Student: What is the target, and how does the starting design sit on it?

Tutor: The target is a KANL3/Tex30 alpha/beta hydrolase-like domain-containing protein from Reichenbachiellaceae. All structures and binding effects here are computed, not measured.

Target: MMELFLNDNLGKISAEVNESPRAQAILILAHGAGAGMHHPFMHSMAQRLADMDITTIRFNFPYMEQGRKSPGSPKANIETWKMVAEYIHNMYPGFPVFLSGKSYGGRMASHLLSAEPLEYVKGIVYFGFPLHAPGKDSKDRADHLKTLQIPQLFLQGSNDKLANIHLIKEVLLELPNPTLEEVSDADHSFNVPKKSGKTKSEIMEFLSSTAASWIKDHLD

Starting binder: MYLVIIQVEDEKGRYWAINPLPDGRVRLVESGEPTAIQILLPELTQEDLQRAFQLFHRTMRAIRRRRLRAELKIEIFDPRGKLLHMARYRS

The binder's sixth strand pairs with the target's N-terminal strand, through backbone hydrogen bonds from Met86, Arg88 and Arg90 to target Phe5, Glu3 and Met1. Its first helix lies against the target's Tyr87 to Pro93 stretch.

Student: Is F53M/Q54D/H57R/R61P something I'd regret ordering?

Tutor: No, predicted binding improves. On the binder's helix, Met53 keeps phenylalanine's packing against target Tyr87, Asn90 and Met91, and Asp54 still rests on target Pro93. His57 hydrogen-bonded to target Glu19 and Tyr92; Arg57 instead bonds to the target's Met91 backbone and lies against Met91 and Tyr92. Binder Pro61, like the arginine before it, only grazes target Glu19, which gains a salt bridge from binder Arg64. Arg57's long reach may help, but no edit is isolated. This becomes the parent, the best design so far.

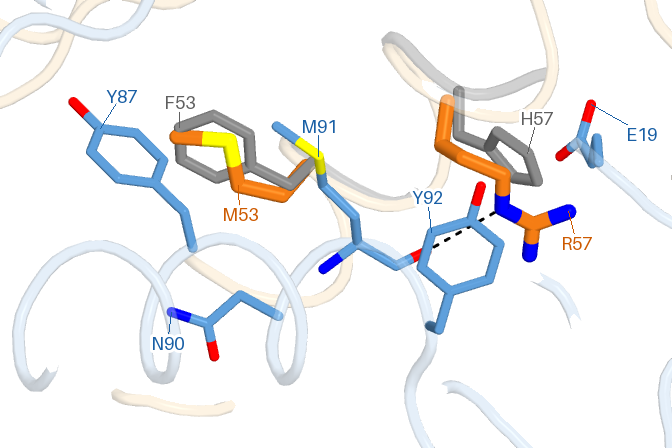
H57R and F53M near target Glu19, Tyr87, Met91 and Tyr92, with old side chains gray, new ones orange and target residues blue. Throughout, dashed lines are the polar contacts of just the one model drawn; the description keeps to bonds found in a majority of the models.

Student: Would A52G/Y89F be a step backward?

Tutor: Yes, modelled binding worsens sharply, so the parent stays. Binder position 52 has no stable target contact either way, and binder 89 merely goes from brushing target Met1 and Met2 to brushing Met1. That explains little. Glycine may loosen the helix, or the tyrosine hydroxyl may support the fold.

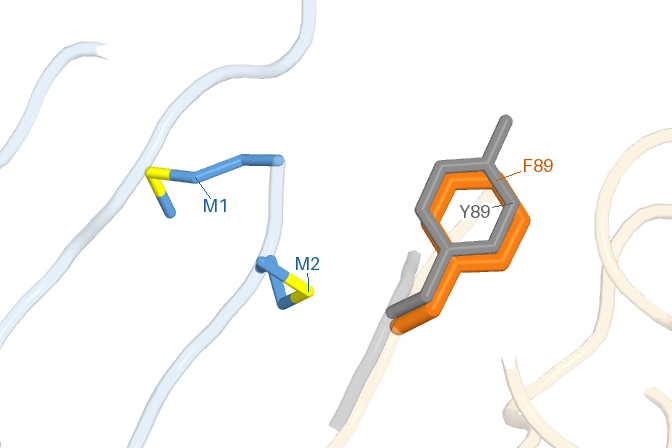
Y89F beside target Met1 and Met2.

Student: Is H85V/Y89I worse at binding than the parent?

Tutor: Yes, it is predicted to be far worse, with no reliable placement on the target. Both edits sit in the binder's pairing strand, where His85 lay against target Tyr87. Valine and isoleucine generally suit strands, so perhaps the lost rings matter.

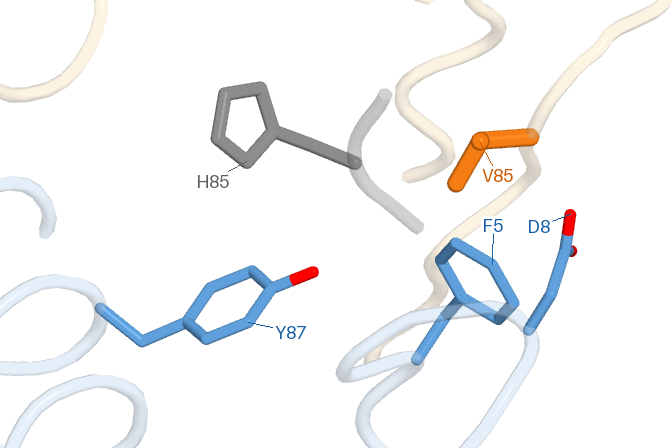
H85V, overlaid on the parent's pose, near target Phe5, Asp8 and Tyr87.

Student: How does binding shift, if at all, with A52G/P61R/Y89F?

Tutor: The prediction shifts far downward. Binder Arg61 packs against target Glu19 and forms a salt bridge that proline could not, yet this fails to rescue the A52G/Y89F pair.

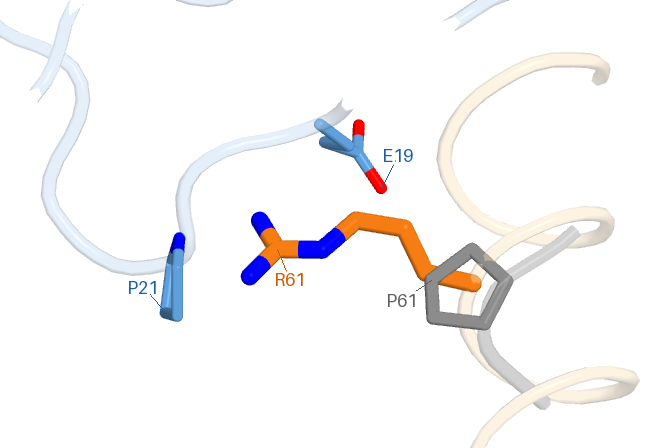
P61R near target Glu19 and Pro21.

Student: Would I regret ordering A17E/P34K/P61R?

Tutor: No, expected binding improves, making this the new parent. Binder positions 17, in a strand, and 34, in a loop, have no lasting target contact before or after. Binder Arg61 settles against target Glu19, and binder Arg64 gains a hydrogen bond to the target's Val17 backbone. Removing a helix proline plausibly helps, though the other edits could contribute.

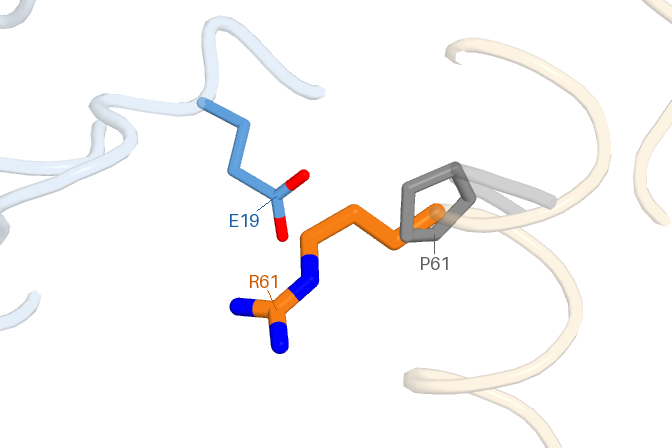
P61R beside target Glu19.

Student: Does M53P/R57N/A87N/R88T set the binder back?

Tutor: Yes, predicted binding falls steeply, and no dependable pose emerges. Proline could disrupt the binder's helix where Met53 packed, and asparagine lacks Arg57's reach. In the binder's strand, Asn87 adds polarity near target Leu4 and Met91, while Thr88 cannot keep arginine's salt bridge to target Glu3. Any of these could be responsible.

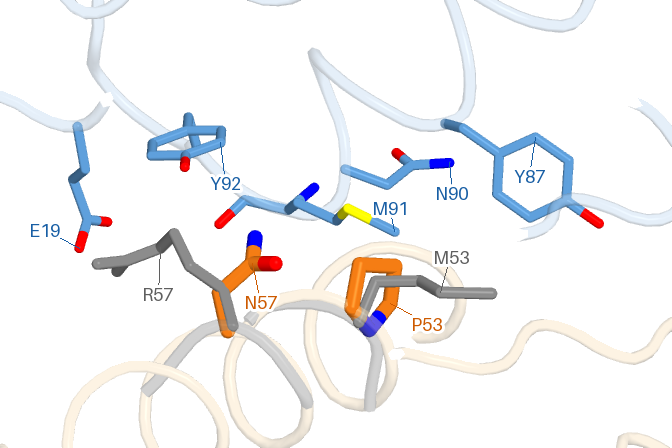
M53P and R57N, overlaid on the parent's pose, near target Tyr87, Asn90, Met91 and Tyr92.

Student: Is R57L/L83H/A87E a poorer binder than the parent?

Tutor: Yes, much poorer by prediction, again without a trustworthy pose. Binder Leu57 has no side-chain donor for the target's Met91 backbone, and His83 replaces a loop leucine that rested on target Phe5. Binder Glu87 could bring negative charge near target Glu3 and Leu4. We keep the parent.

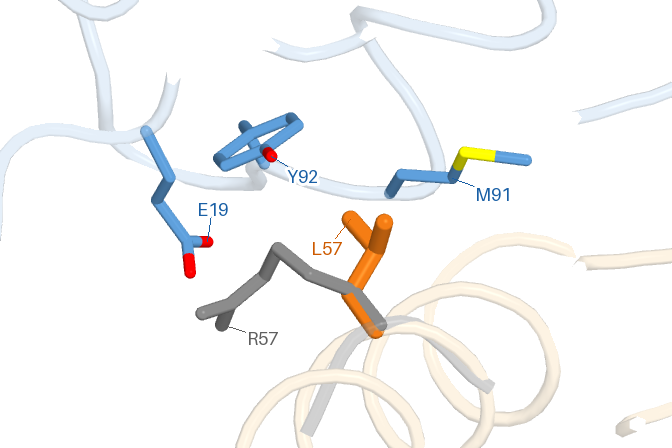
R57L, overlaid on the parent's pose, near target Glu19, Met91 and Tyr92.

Student: Which way does binding move with Q38R/R65E?

Tutor: Upward in the model, so both edits carry forward. Neither binder position, 38 in a strand or 65 in the helix, holds a target contact before or after. Binder Arg61 even loses its packing against target Glu19, though it has a salt bridge there. The contacts don't explain the gain; charge balance within the binder might.

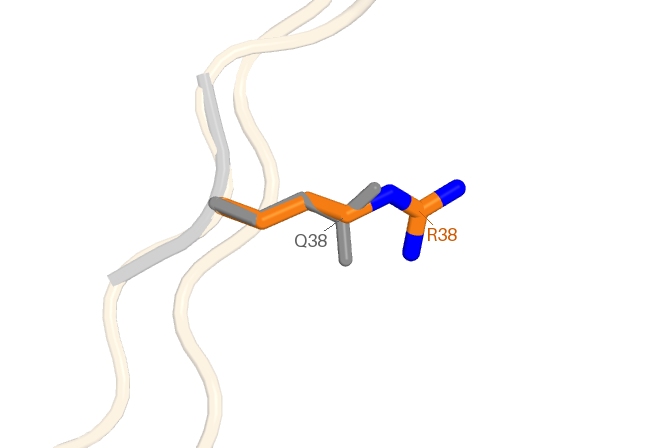
Q38R, with no target residue close enough to be drawn.

Student: Would ordering R57M/R61Y/K82R/R88E be a mistake?

Tutor: Probably; computed binding gets much worse. Binder Met57 packs against target Met2, Met91 and Tyr92 but loses the backbone hydrogen bond. Binder Tyr61 trades the salt bridge for hydrogen bonds to target Glu19 and Tyr92, and loop residue 82 stops grazing target Asp8. Binder Glu88 keeps its strand pairing but now faces target Glu3 with the same charge, a plausible penalty. Binder Asp54 also leaves target Pro93.

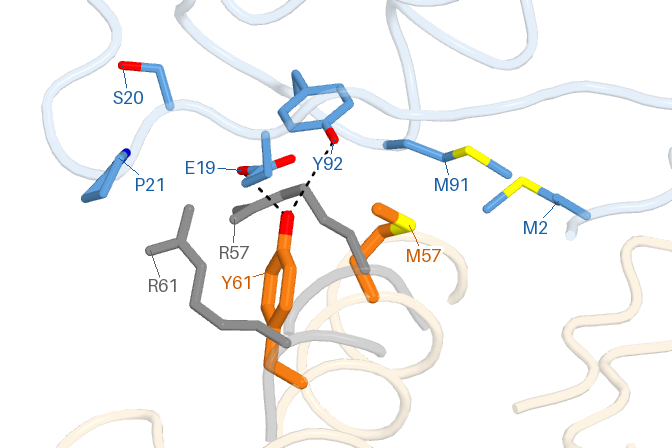
R57M and R61Y near target Met2, Glu19, Met91 and Tyr92.

Student: Is H85M/M86Y/A87H/R88N a step backward?

Tutor: Yes, a large one in the prediction. Binder positions 86 and 88 lose their backbone bonds to target Phe5 and Glu3, the salt bridge to Glu3 goes, and residue 85 leaves target Tyr87. Binder His87 loses even alanine's light contacts. Although binder Gln50 gains packing against target Pro93, Met53, Asp54 and Phe56 all shed contacts, suggesting that the strand helps position the helix.

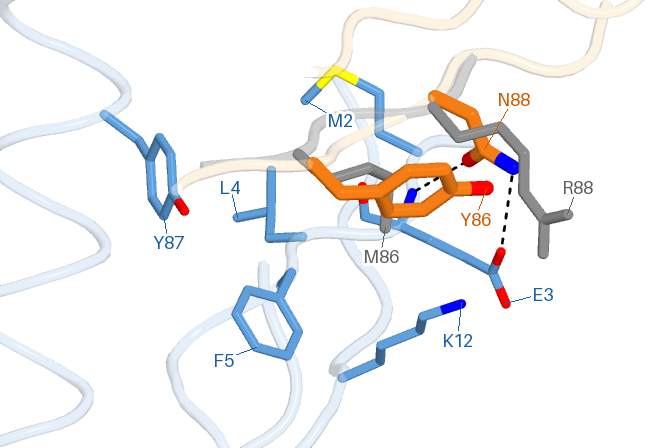
M86Y and R88N near target Glu3, Phe5, Lys12 and Tyr87.

Student: Does M60Q/M86F/Y89P bind worse than the parent?

Tutor: Yes, far worse as modelled, and its placement is uncertain. Binder Met60 only skimmed target Val17, Glu19 and Tyr92, whereas Met86 packed against target Phe5 and Lys12, where a rigid ring may fit poorly. Proline at binder 89 could also distort the pairing strand.

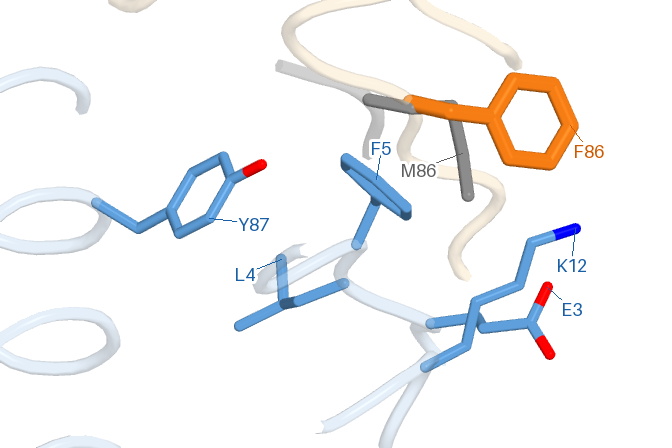
M86F, overlaid on the parent's pose, near target Phe5, Lys12 and Tyr87.

Student: How does binding respond to Q50Y/R64V?

Tutor: It is predicted to decline, so the parent stands. Binder Tyr50 keeps glutamine's hydrogen bond to target His89 and packing against Asn90, and adds packing against His89 and Pro93. Binder Val64 loses arginine's faint contact with target Val17. The contacts alone don't account for the decline, but valine generally suits helices poorly.

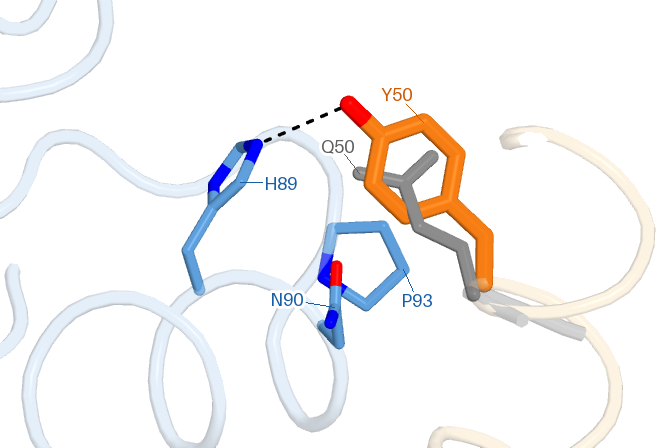
Q50Y near target His89, Asn90 and Pro93.

Student: Is M53V/M60I/Y89M/R90V an order I'd regret?

Tutor: Probably; expected binding drops heavily. The shorter binder Val53 no longer reaches target Tyr87, and Ile60 loses methionine's light contacts. Binder Gln46 and Leu49 let go of target Asn90, and Gln50 loses its bond to target His89. Binder positions 89 and 90 keep their contacts, and Arg64 gains a salt bridge to target Glu19. Perhaps the beta-branched residues unsettle the helix.

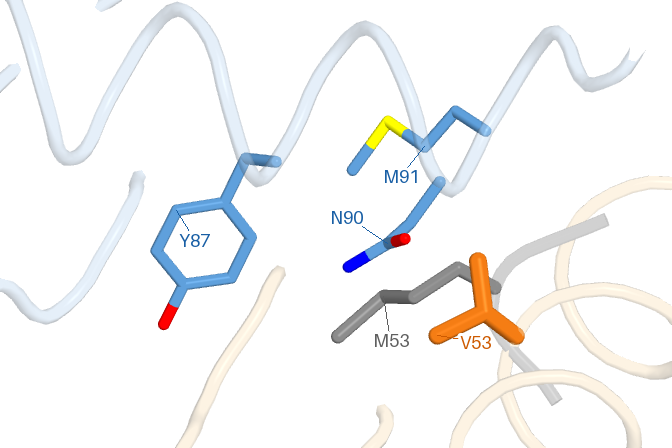
M53V near target Tyr87, Asn90 and Met91.

Student: Would D54L/R64T/L83I lose ground?

Tutor: Yes, predicted binding worsens. Binder Leu54 and Ile83 still rest on target Pro93 and Phe5, while Thr64 no longer brushes target Val17. Binder Lys82 gains a salt bridge to target Asp8, but Gln46 loses its bond to target Asn90 and Arg88 its packing against target Glu3. Again a beta-branched residue at 64 accompanies a decline, without being isolated.

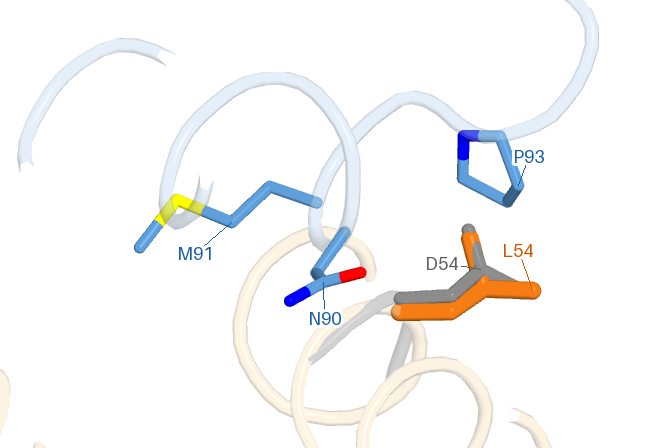
D54L near target Asn90, Met91 and Pro93.

Student: Is F56M/R57F/M60A/R64K weaker than the parent?

Tutor: Yes, it is computed to be far weaker. Binder Met56 loses phenylalanine's packing against target Met2 and Met91. Binder Phe57 lies against target Glu19 and Tyr92 but gives up Met91, hydrogen bond included. Binder Ala60 holds no contact, and Lys64 grazes target Glu19 instead of Val17. Losing the grip around target Met91 is a plausible cause.

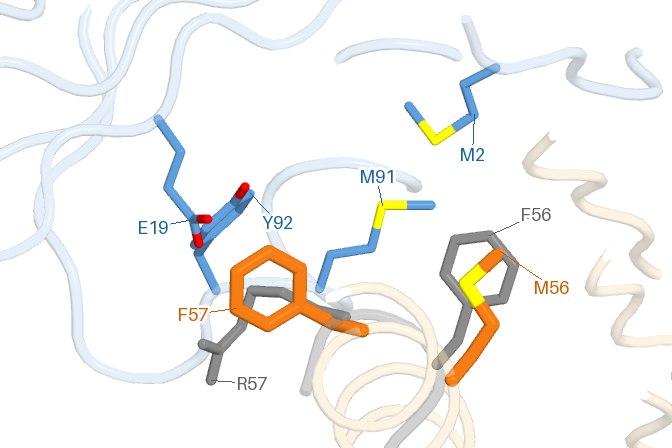
R57F and F56M near target Met2, Glu19, Met91 and Tyr92.

Student: Which design comes out best?

Tutor: The one carrying A17E/P34K/Q38R/F53M/Q54D/H57R/R65E, with binder Arg61 restored. Its interface is confidently modelled, and its predicted binding is far better than the start's.

Final binder: MYLVIIQVEDEKGRYWEINPLPDGRVRLVESGEKTAIRILLPELTQEDLQRAMDLFRRTMRAIRERRLRAELKIEIFDPRGKLLHMARYRS

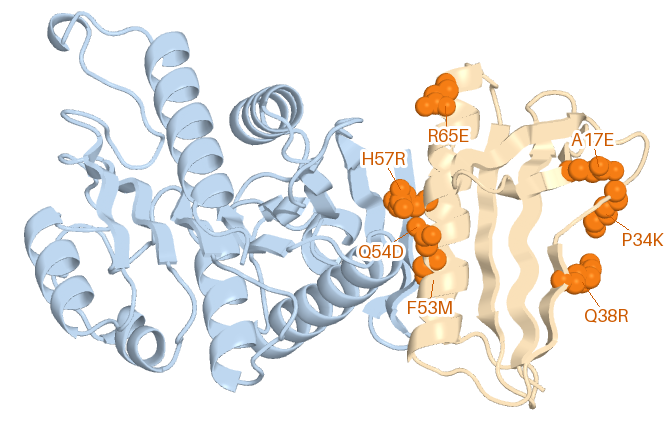
The final complex, with the target pale blue, the binder pale orange and side chains that differ from the start as orange spheres.

Student: So what does this target want from a binder?

Tutor: The predictions favor a paired strand beside a well-packed helix, though edits always came in groups, so individual preferences are inferences.

In and beside the binder's strand, they favor backbone pairing at 86, 88 and 90, hydrophobic Leu83 and Met86 against target Phe5, His85 against target Tyr87, a small residue at 87, and positive Arg88 facing target Glu3. Binder Tyr89 seems worth keeping despite its faint contacts: every variant replacing it fares far worse.

On the binder's helix, they favor polar Gln46 and Gln50 for target Asn90 and His89, bulky hydrophobic residues at 53 and 56 around target Met91, Arg57 reaching that residue's backbone, and Arg61 opposite target Glu19.

They argue against negative charge facing target Glu3, larger residues at binder 87, glycine or beta-branched substitutions in the helix, and proline at binder 53 or 89.